Side-chain replacements in a minibinder against a Bifidobacterium DUF2442 protein

The starting design was a 65-residue minibinder that paired one strand with a strand of its target, a DUF2442 domain-containing protein from Bifidobacterium, and rested a helix alongside. All structures and binding outcomes described here were computed, and none was measured.

Target sequence: MPDISLNCTRLDSNVIEIEFDDGLLHYRLNLSSNAAHTLLTLIDSVLKEPSANKLERIEDLRFDVWDDGGNRYGIRVSNHGASITGRVSAIELDTFADKLEQFEFGVQTGVGLSKPEE

Starting design: MTAKEAEKMLEKMRKEAKKAGKKLLVQVQRVKTKKDPNPPAYIYINDKKTGEVLAVLRVDYYLEN

Predicted starting complex, target first:
């Protein structure tokens, strides 16, 4: 199971782009804000309870997140036969979750990281 | 094709891309409507560097007997 990198970017107020890259295959998908919140909740649940295995179906996607031991986590994303499976460090997974949370926090306050633009 | 056949095709393409020193971009599109709640899905597989479309895999849903 390869190591993967995770990234997310807000494309607009209701769309978050998520990317998974294992060095050969780059899987790109878009989530609604609700789907991104569900994904954040899934990740936080696994980080909080390291022995937990969590599976969620979010729109047409299936996300599996589990404790893979050694302070690492497994992730599988599948959509109609297109899938990617890989491993990330707890730090990288927590960083990804923090990015999702920041997007959610910005939406709730109506201004990015709660800082006024000057 | 079925989702299982698409998975096998993507794995074959992954192996071929590795031999060729190429990276793949994968995206899935499926547009559900009220009149067509179970349409096929389309898997787009591009050369990540050039953007060239290498394949479009149509995944159909079959009813079980």
């Amino acid at each position: 199971m390869p190591d993967i990198s995770l990234n997310c970017t807000r494309l607009d107020s209701n769309v978050i782009e998520i990317e998974f890259d294992d060095g050969l295959l780059h899987y790109r998908l878009n989530l609604s804000s609700n789907a991104a919140h569900t994904l954040l909740t899934l990740i936080d649940s696994v980080l909080k309870e390291p022995s937990a295995n969590k599976l969620e179906r979010i729109e047409d996607l299936r996300f599996d997140v589990w404790d893979d031991g050694g302070n690492r986590y497994g992730i599988r994303v599948s959509n109609h036969g297109a899938s990617i499976t890989g491993r990330v460090s707890a730090i990288e997974l927590d960083t990804f979750a923090d990015k999702l949370e920041q997007f959610e926090f910005g939406v709730q306050t109506g201004v990015g990281l709660s800082k006024p633009e000057e | 094709m079925t989702a299982k056949e698409a998975e096998k095709m993507l794995e074959k393409m992954r192996k071929e891309a590795k031999k060729a020193g190429k990276k793949l971009l994968v995206q899935v599109q499926r547009v559900k409507t009220k009149k067509d709640p179970n349409p096929p899905a389309y898997i787009y597989i591009n050369d990540k560097k050039t953007g060239e479309v290498l394949a479009v895999l149509r995944v159909d849903y079959y009813l079980e007997n």

Binder Leu24 and Val26 formed backbone hydrogen bonds along target Leu24, His26 and Arg28. The helix reached from target His80 to target Leu24, and basic side chains formed salt bridges with target Asp21, Asp22 and Asp60. Below, residues belong to the binder unless assigned to the target.

The first candidate changed leucine 10 to tryptophan and arginine 14 to lysine. In the helix, Leu10 had touched target Ala82, and Arg14 target Asp22 and Leu25. The pair was likely a large setback. Trp10 reached target Leu25 and Ser83, while Lys14 lost the salt bridge; their effects could not be separated.

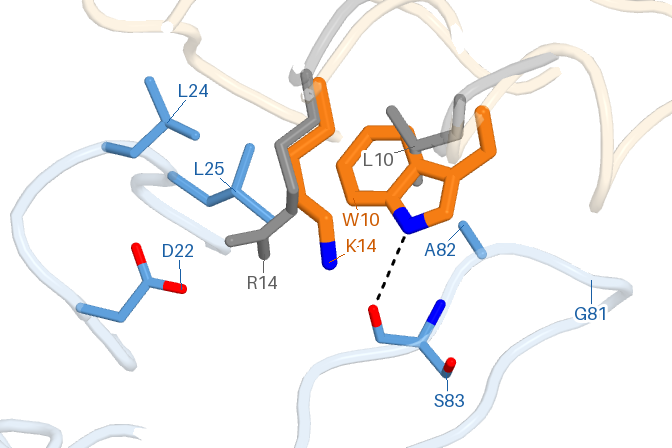
Leucine 10 to tryptophan and arginine 14 to lysine, with old side chains gray, new ones orange, and target residues, including Asp22, Leu25 and Ala82, blue. Dashes in these pictures mark polar contacts in a single prediction; the text counts only contacts that most of the models share.

Valine 26 to tyrosine and valine 28 to histidine altered strand residues lying against target Tyr27 and Asn79. Our calculations indicated that this strongly disfavored complex formation. No reliable bound arrangement emerged, perhaps because the larger rings obstructed strand pairing.

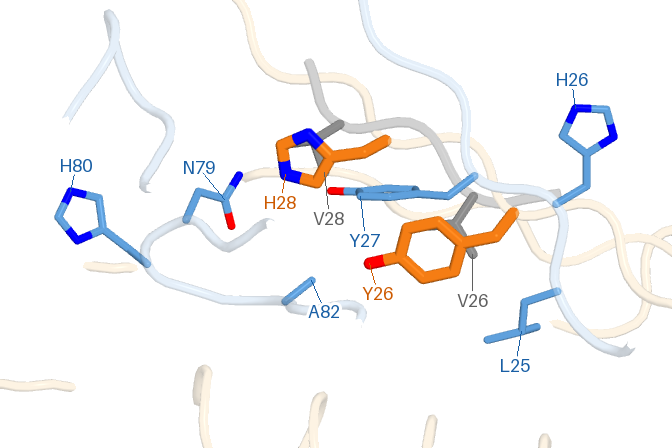
Valine 26 to tyrosine and valine 28 to histidine, near target Tyr27 and Asn79.

Lysine 48 to tyrosine accompanied glutamate 64 to asparagine, both in loops. Lys48 had bonded to target Asp21 and His26; Glu64 had no stable contact. We expected stronger binding than the starting design's, and this candidate became the baseline for further replacements. Tyr48 lay against target His26, plausibly a favorable meeting of rings, while Asn64 remained free. Glu7 and Lys23 gained salt bridges to target Arg76 and Asp21, respectively.

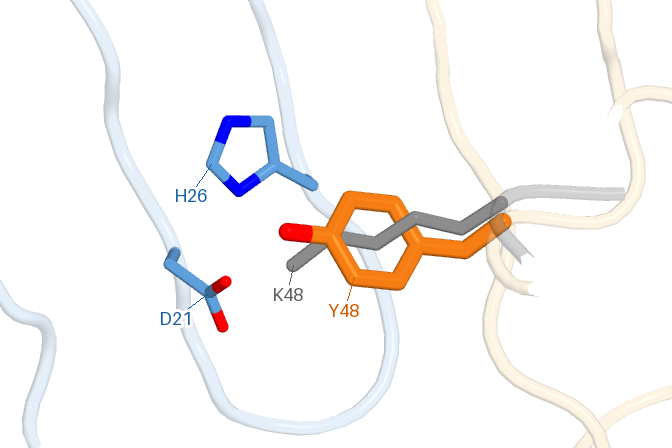
Lysine 48 to tyrosine, beside target Asp21 and His26.

Glutamate 7 to leucine and lysine 32 to methionine replaced the helix and loop partners of target Arg76 and Asp60. Predicted recognition of the target was poorer. Leu7 still touched target Gly81, but neither uncharged side chain could keep its salt bridge, which probably explained the decline.

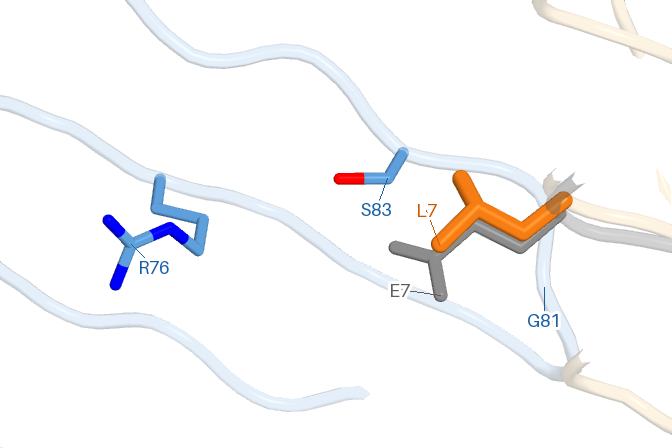
Glutamate 7 to leucine, near target Arg76 and Gly81.

Glutamate 7 to leucine was then combined with leucine 25 to methionine, at a strand position touching target His26 and Arg28. This was likely a setback. Met25 kept both contacts, pointing to the lost bridge with target Arg76 as the more probable cause.

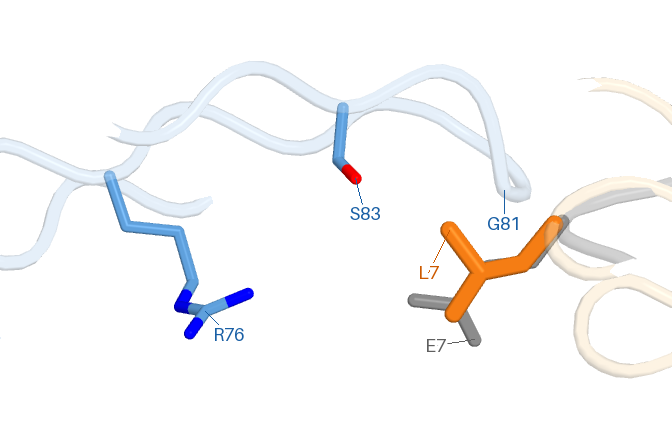
Glutamate 7 to leucine, with target Arg76, Gly81 and Ser83.

Arginine 14 to tyrosine and isoleucine 43 to phenylalanine changed the partner of target Asp22 and a second-strand residue against target Ala82. Calculations indicated that complex formation was strongly disfavored. Tyr14 met target Leu24 and Leu25, and Phe43 stayed on target Ala82, but the bridges to target Asp22 and Arg76 disappeared. The added bulk may have shifted the helix.

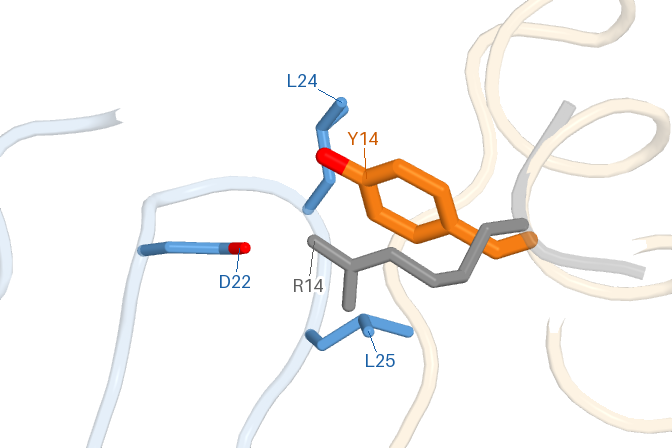
Arginine 14 to tyrosine, near target Asp22, Leu24 and Leu25.

Glutamine 27 to tyrosine came with leucine 63 to proline. Gln27, on the pairing strand, had touched target Arg28, whereas loop residue Leu63 had no lasting partner. Binding was expected to exceed the baseline's, and both replacements were carried forward. Tyr27 possibly offered target Arg28 a broader, aromatic surface, and Arg14 gained contact with target Leu24. Pro63 stayed unengaged, though an indirect contribution remained possible.

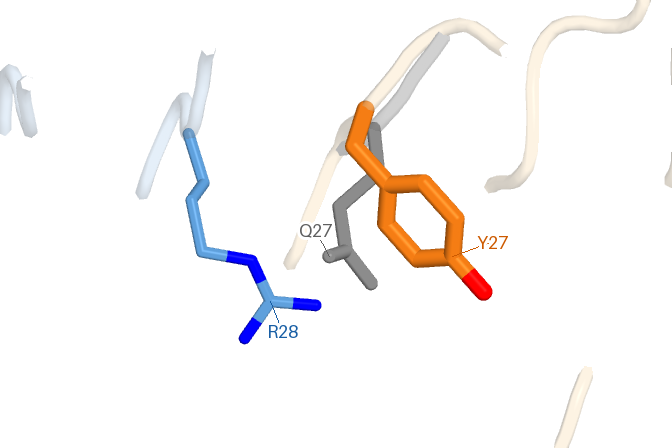
Glutamine 27 to tyrosine, beside target Arg28.

Glutamate 7 to aspartate and arginine 14 to proline altered the helix residues bridging to target Arg76 and Asp22. Modelled recognition was poorer. Asp7 kept its bridge and added a hydrogen bond to target Ser83. Pro14 lost its bridge and, lacking a backbone amide hydrogen, may have destabilized the helix.

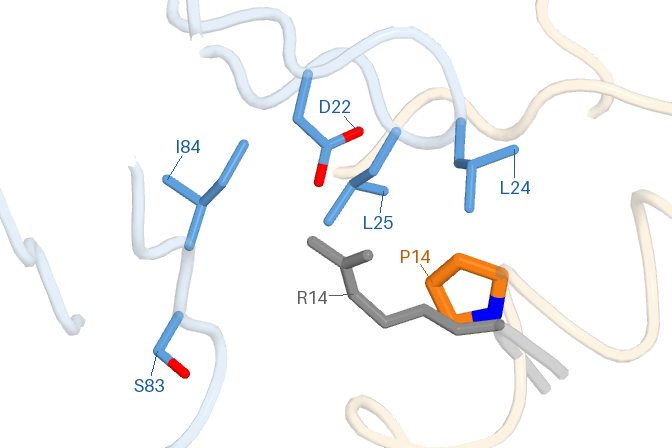
Arginine 14 to proline, near target Asp22, Leu24 and Leu25.

Glutamate 7 to tyrosine and alanine 41 to asparagine replaced the partner of target Arg76 and a second-strand residue against target His80. The combination was likely a step back. Tyr7 hydrogen-bonded to the target backbone at Gly81, and Asn41 to target Asn79 and His80, apparently without repaying the lost salt bridge.

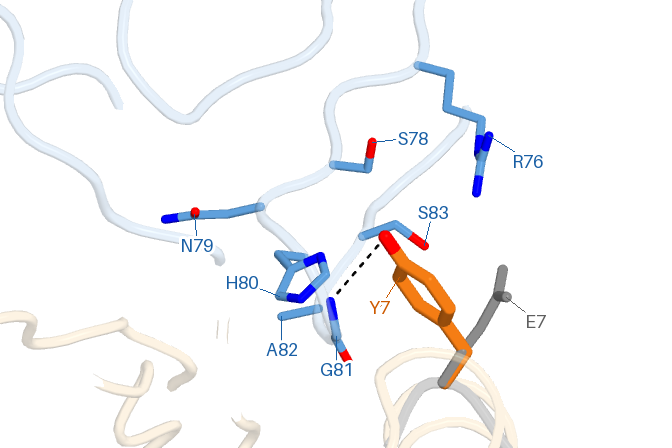
Glutamate 7 to tyrosine, near target Arg76, Gly81 and Ser83.

Arginine 14 to glutamine and tyrosine 48 to asparagine changed the partners of target Asp22 and His26. Our calculations indicated a roughly neutral effect, and the baseline stood. Gln14 only grazed target Leu25, while Asn48 hydrogen-bonded to target His26. Either the bridge to target Asp22 was dispensable or the new bond offset its loss.

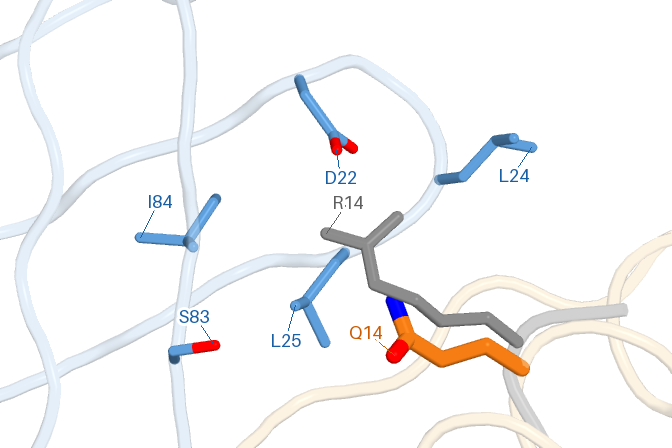
Arginine 14 to glutamine, near target Asp22 and Leu25.

Arginine 14 to glutamate and lysine 32 to arginine involved the residues bridging to target Asp22 and Asp60. We expected weaker binding than the baseline's. Arg32 preserved its bridge, whereas Glu14 made only glancing contacts, plausibly repelled by target Asp22.

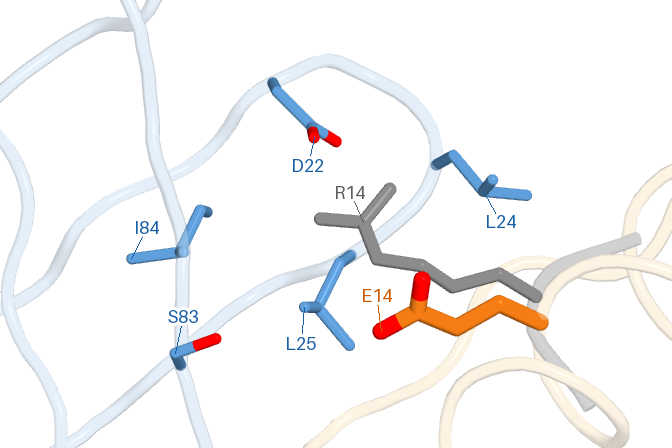
Arginine 14 to glutamate, near target Asp22, Leu25 and Ser83.

Arginine 14 to glutamate was next paired with leucine 25 to alanine, where the leucine had covered target His26 and Arg28. Predicted recognition was much poorer. Glu14 touched target Leu25 without a salt bridge, and Ala25 scarcely reached target His26, suggesting that lost packing compounded the charge reversal.

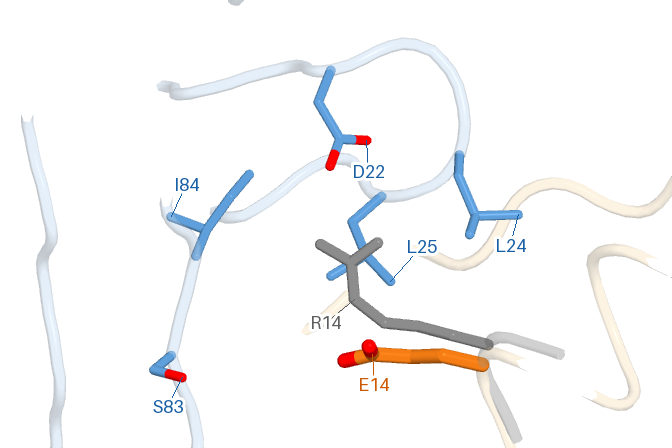
Arginine 14 to glutamate, with target Asp22, Leu24 and Leu25.

Lysine 18 to leucine, at a helix position touching target Leu24, accompanied leucine 25 to phenylalanine, over target His26 and Arg28. This was likely a wash, and neither was kept. The same contacts persisted, so both sites appeared to tolerate other sizeable nonpolar side chains.

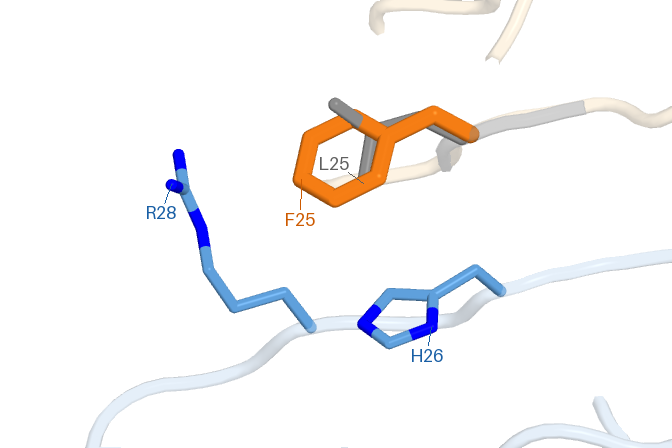
Leucine 25 to phenylalanine, beside target His26 and Arg28.

Glutamate 7 to glutamine and leucine 24 to phenylalanine altered the partner of target Arg76 and a residue paired with the target backbone. Calculations indicated that they disfavored complex formation. Phe24 retained the pairing and added contact with target Leu25. Gln7 lost the bridge despite its similar size, suggesting that the charge mattered.

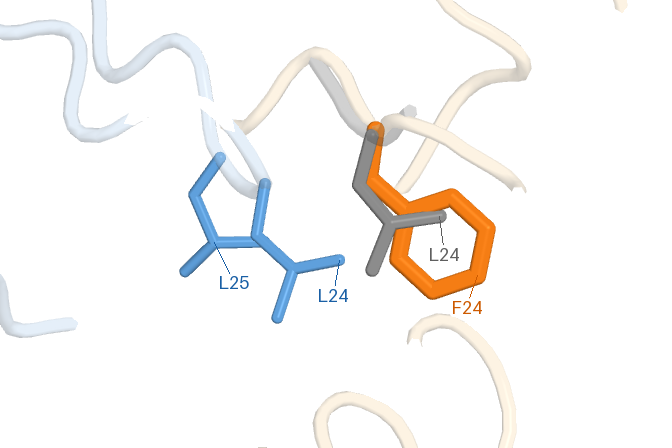
Leucine 24 to phenylalanine, near target Leu24 and Leu25.

Alanine 3 to proline and leucine 25 to glutamine replaced a helix contact with target His80 and the strand contact with target His26 and Arg28. Expected binding fell below the baseline's. Pro3 kept its contact, but Gln25 only brushed its partners, consistent with a preference for nonpolar bulk there.

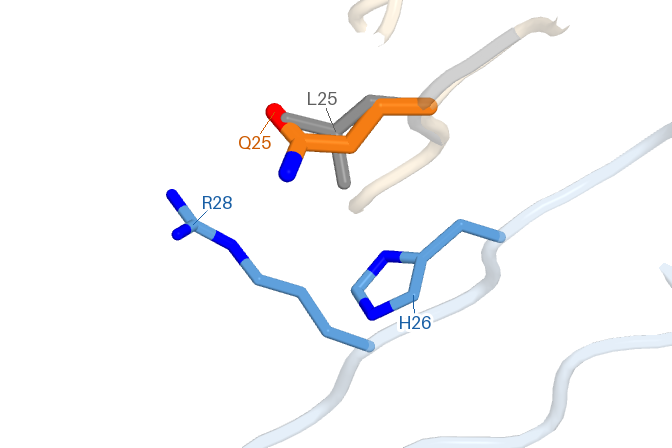
Leucine 25 to glutamine, beside target His26 and Arg28.

Alanine 6 to leucine came with valine 59 to asparagine. Helix residue Ala6 had skimmed target His80 and Gly81, and third-strand Val59 had rested on that histidine. Modelled recognition was poorer. Leu6 gained no packing, Asn59 hydrogen-bonded to the backbone of target His80, and Ala3 lost contact with it. This patch may have preferred nonpolar neighbors.

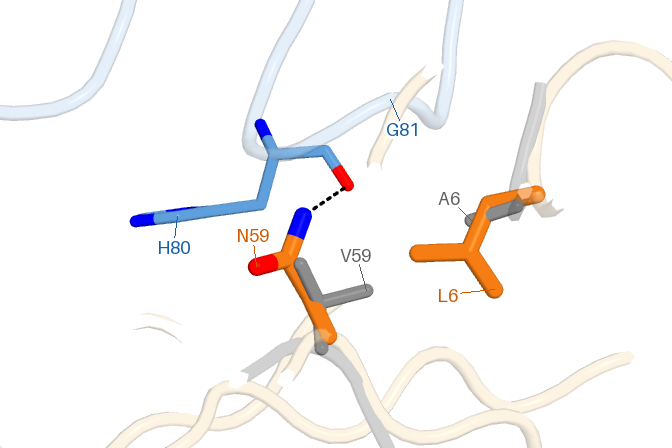
Valine 59 to asparagine and alanine 6 to leucine, near target His80 and Gly81.

Arginine 14 to tyrosine was combined with tyrosine 62 to aspartate. Arg14 had contacted target Asp22, Leu24 and Leu25, while loop residue Tyr62 had no consistent partner. This was likely an improvement, and it became the baseline. Tyr14 lay against all three and hydrogen-bonded to target Asp22; Asp62 stayed free, and Lys32 lost its bridge to target Asp60. The ring plausibly suited the leucines while its hydroxyl satisfied the aspartate. This cast suspicion on Phe43 in the earlier Tyr14 candidate, although the baselines differed and neither replacement was isolated.

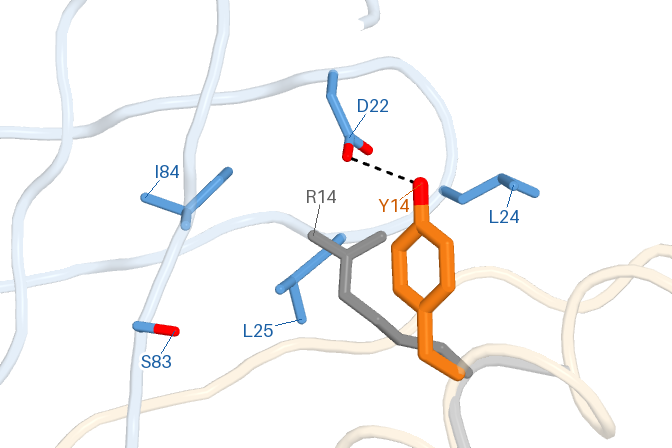
Arginine 14 to tyrosine, with target Asp22, Leu24, Leu25 and Ser83.

That candidate was the best overall, predicted to bind far better than the starting design. It carried Tyr14, Tyr27 and Tyr48 at the interface, along with Asp62, Pro63 and Asn64.

Final design: MTAKEAEKMLEKMYKEAKKAGKKLLVYVQRVKTKKDPNPPAYIYINDYKTGEVLAVLRVDYDPNN

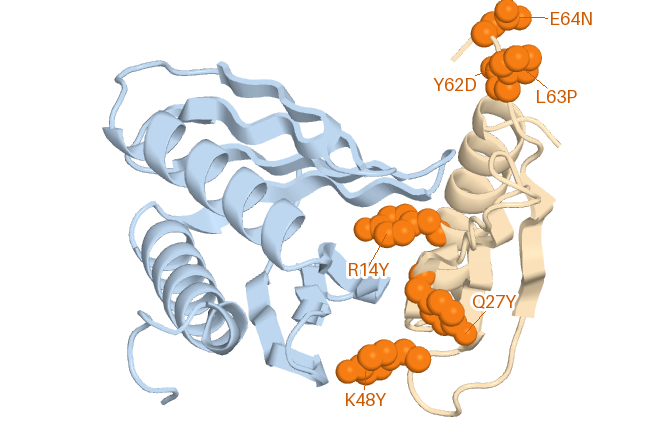
The final complex, with the target pale blue, the binder pale orange and side chains differing from the start as orange spheres.

Taken together, the predictions favored backbone pairing through binder positions 24 and 26, compact side chains at 26 and 28, and leucine or phenylalanine at 25. They favored glutamate at 7, facing target Arg76, and tyrosines at 14, 27 and 48, against target Asp22, Arg28 and His26, respectively. Around target His80 and Ala82, the preferred designs kept small or aliphatic residues at 3, 10, 41, 43 and 59. Because replacements came in pairs, each preference remained an inference. On the same evidence, the predictions argued against removing the charge at 7, placing glutamate at 14 or proline in the helix, making 25 small or polar, adding large rings at 10, 26, 28 or 43, and exchanging nonpolar side chains for hydrogen-bonding ones near target His80.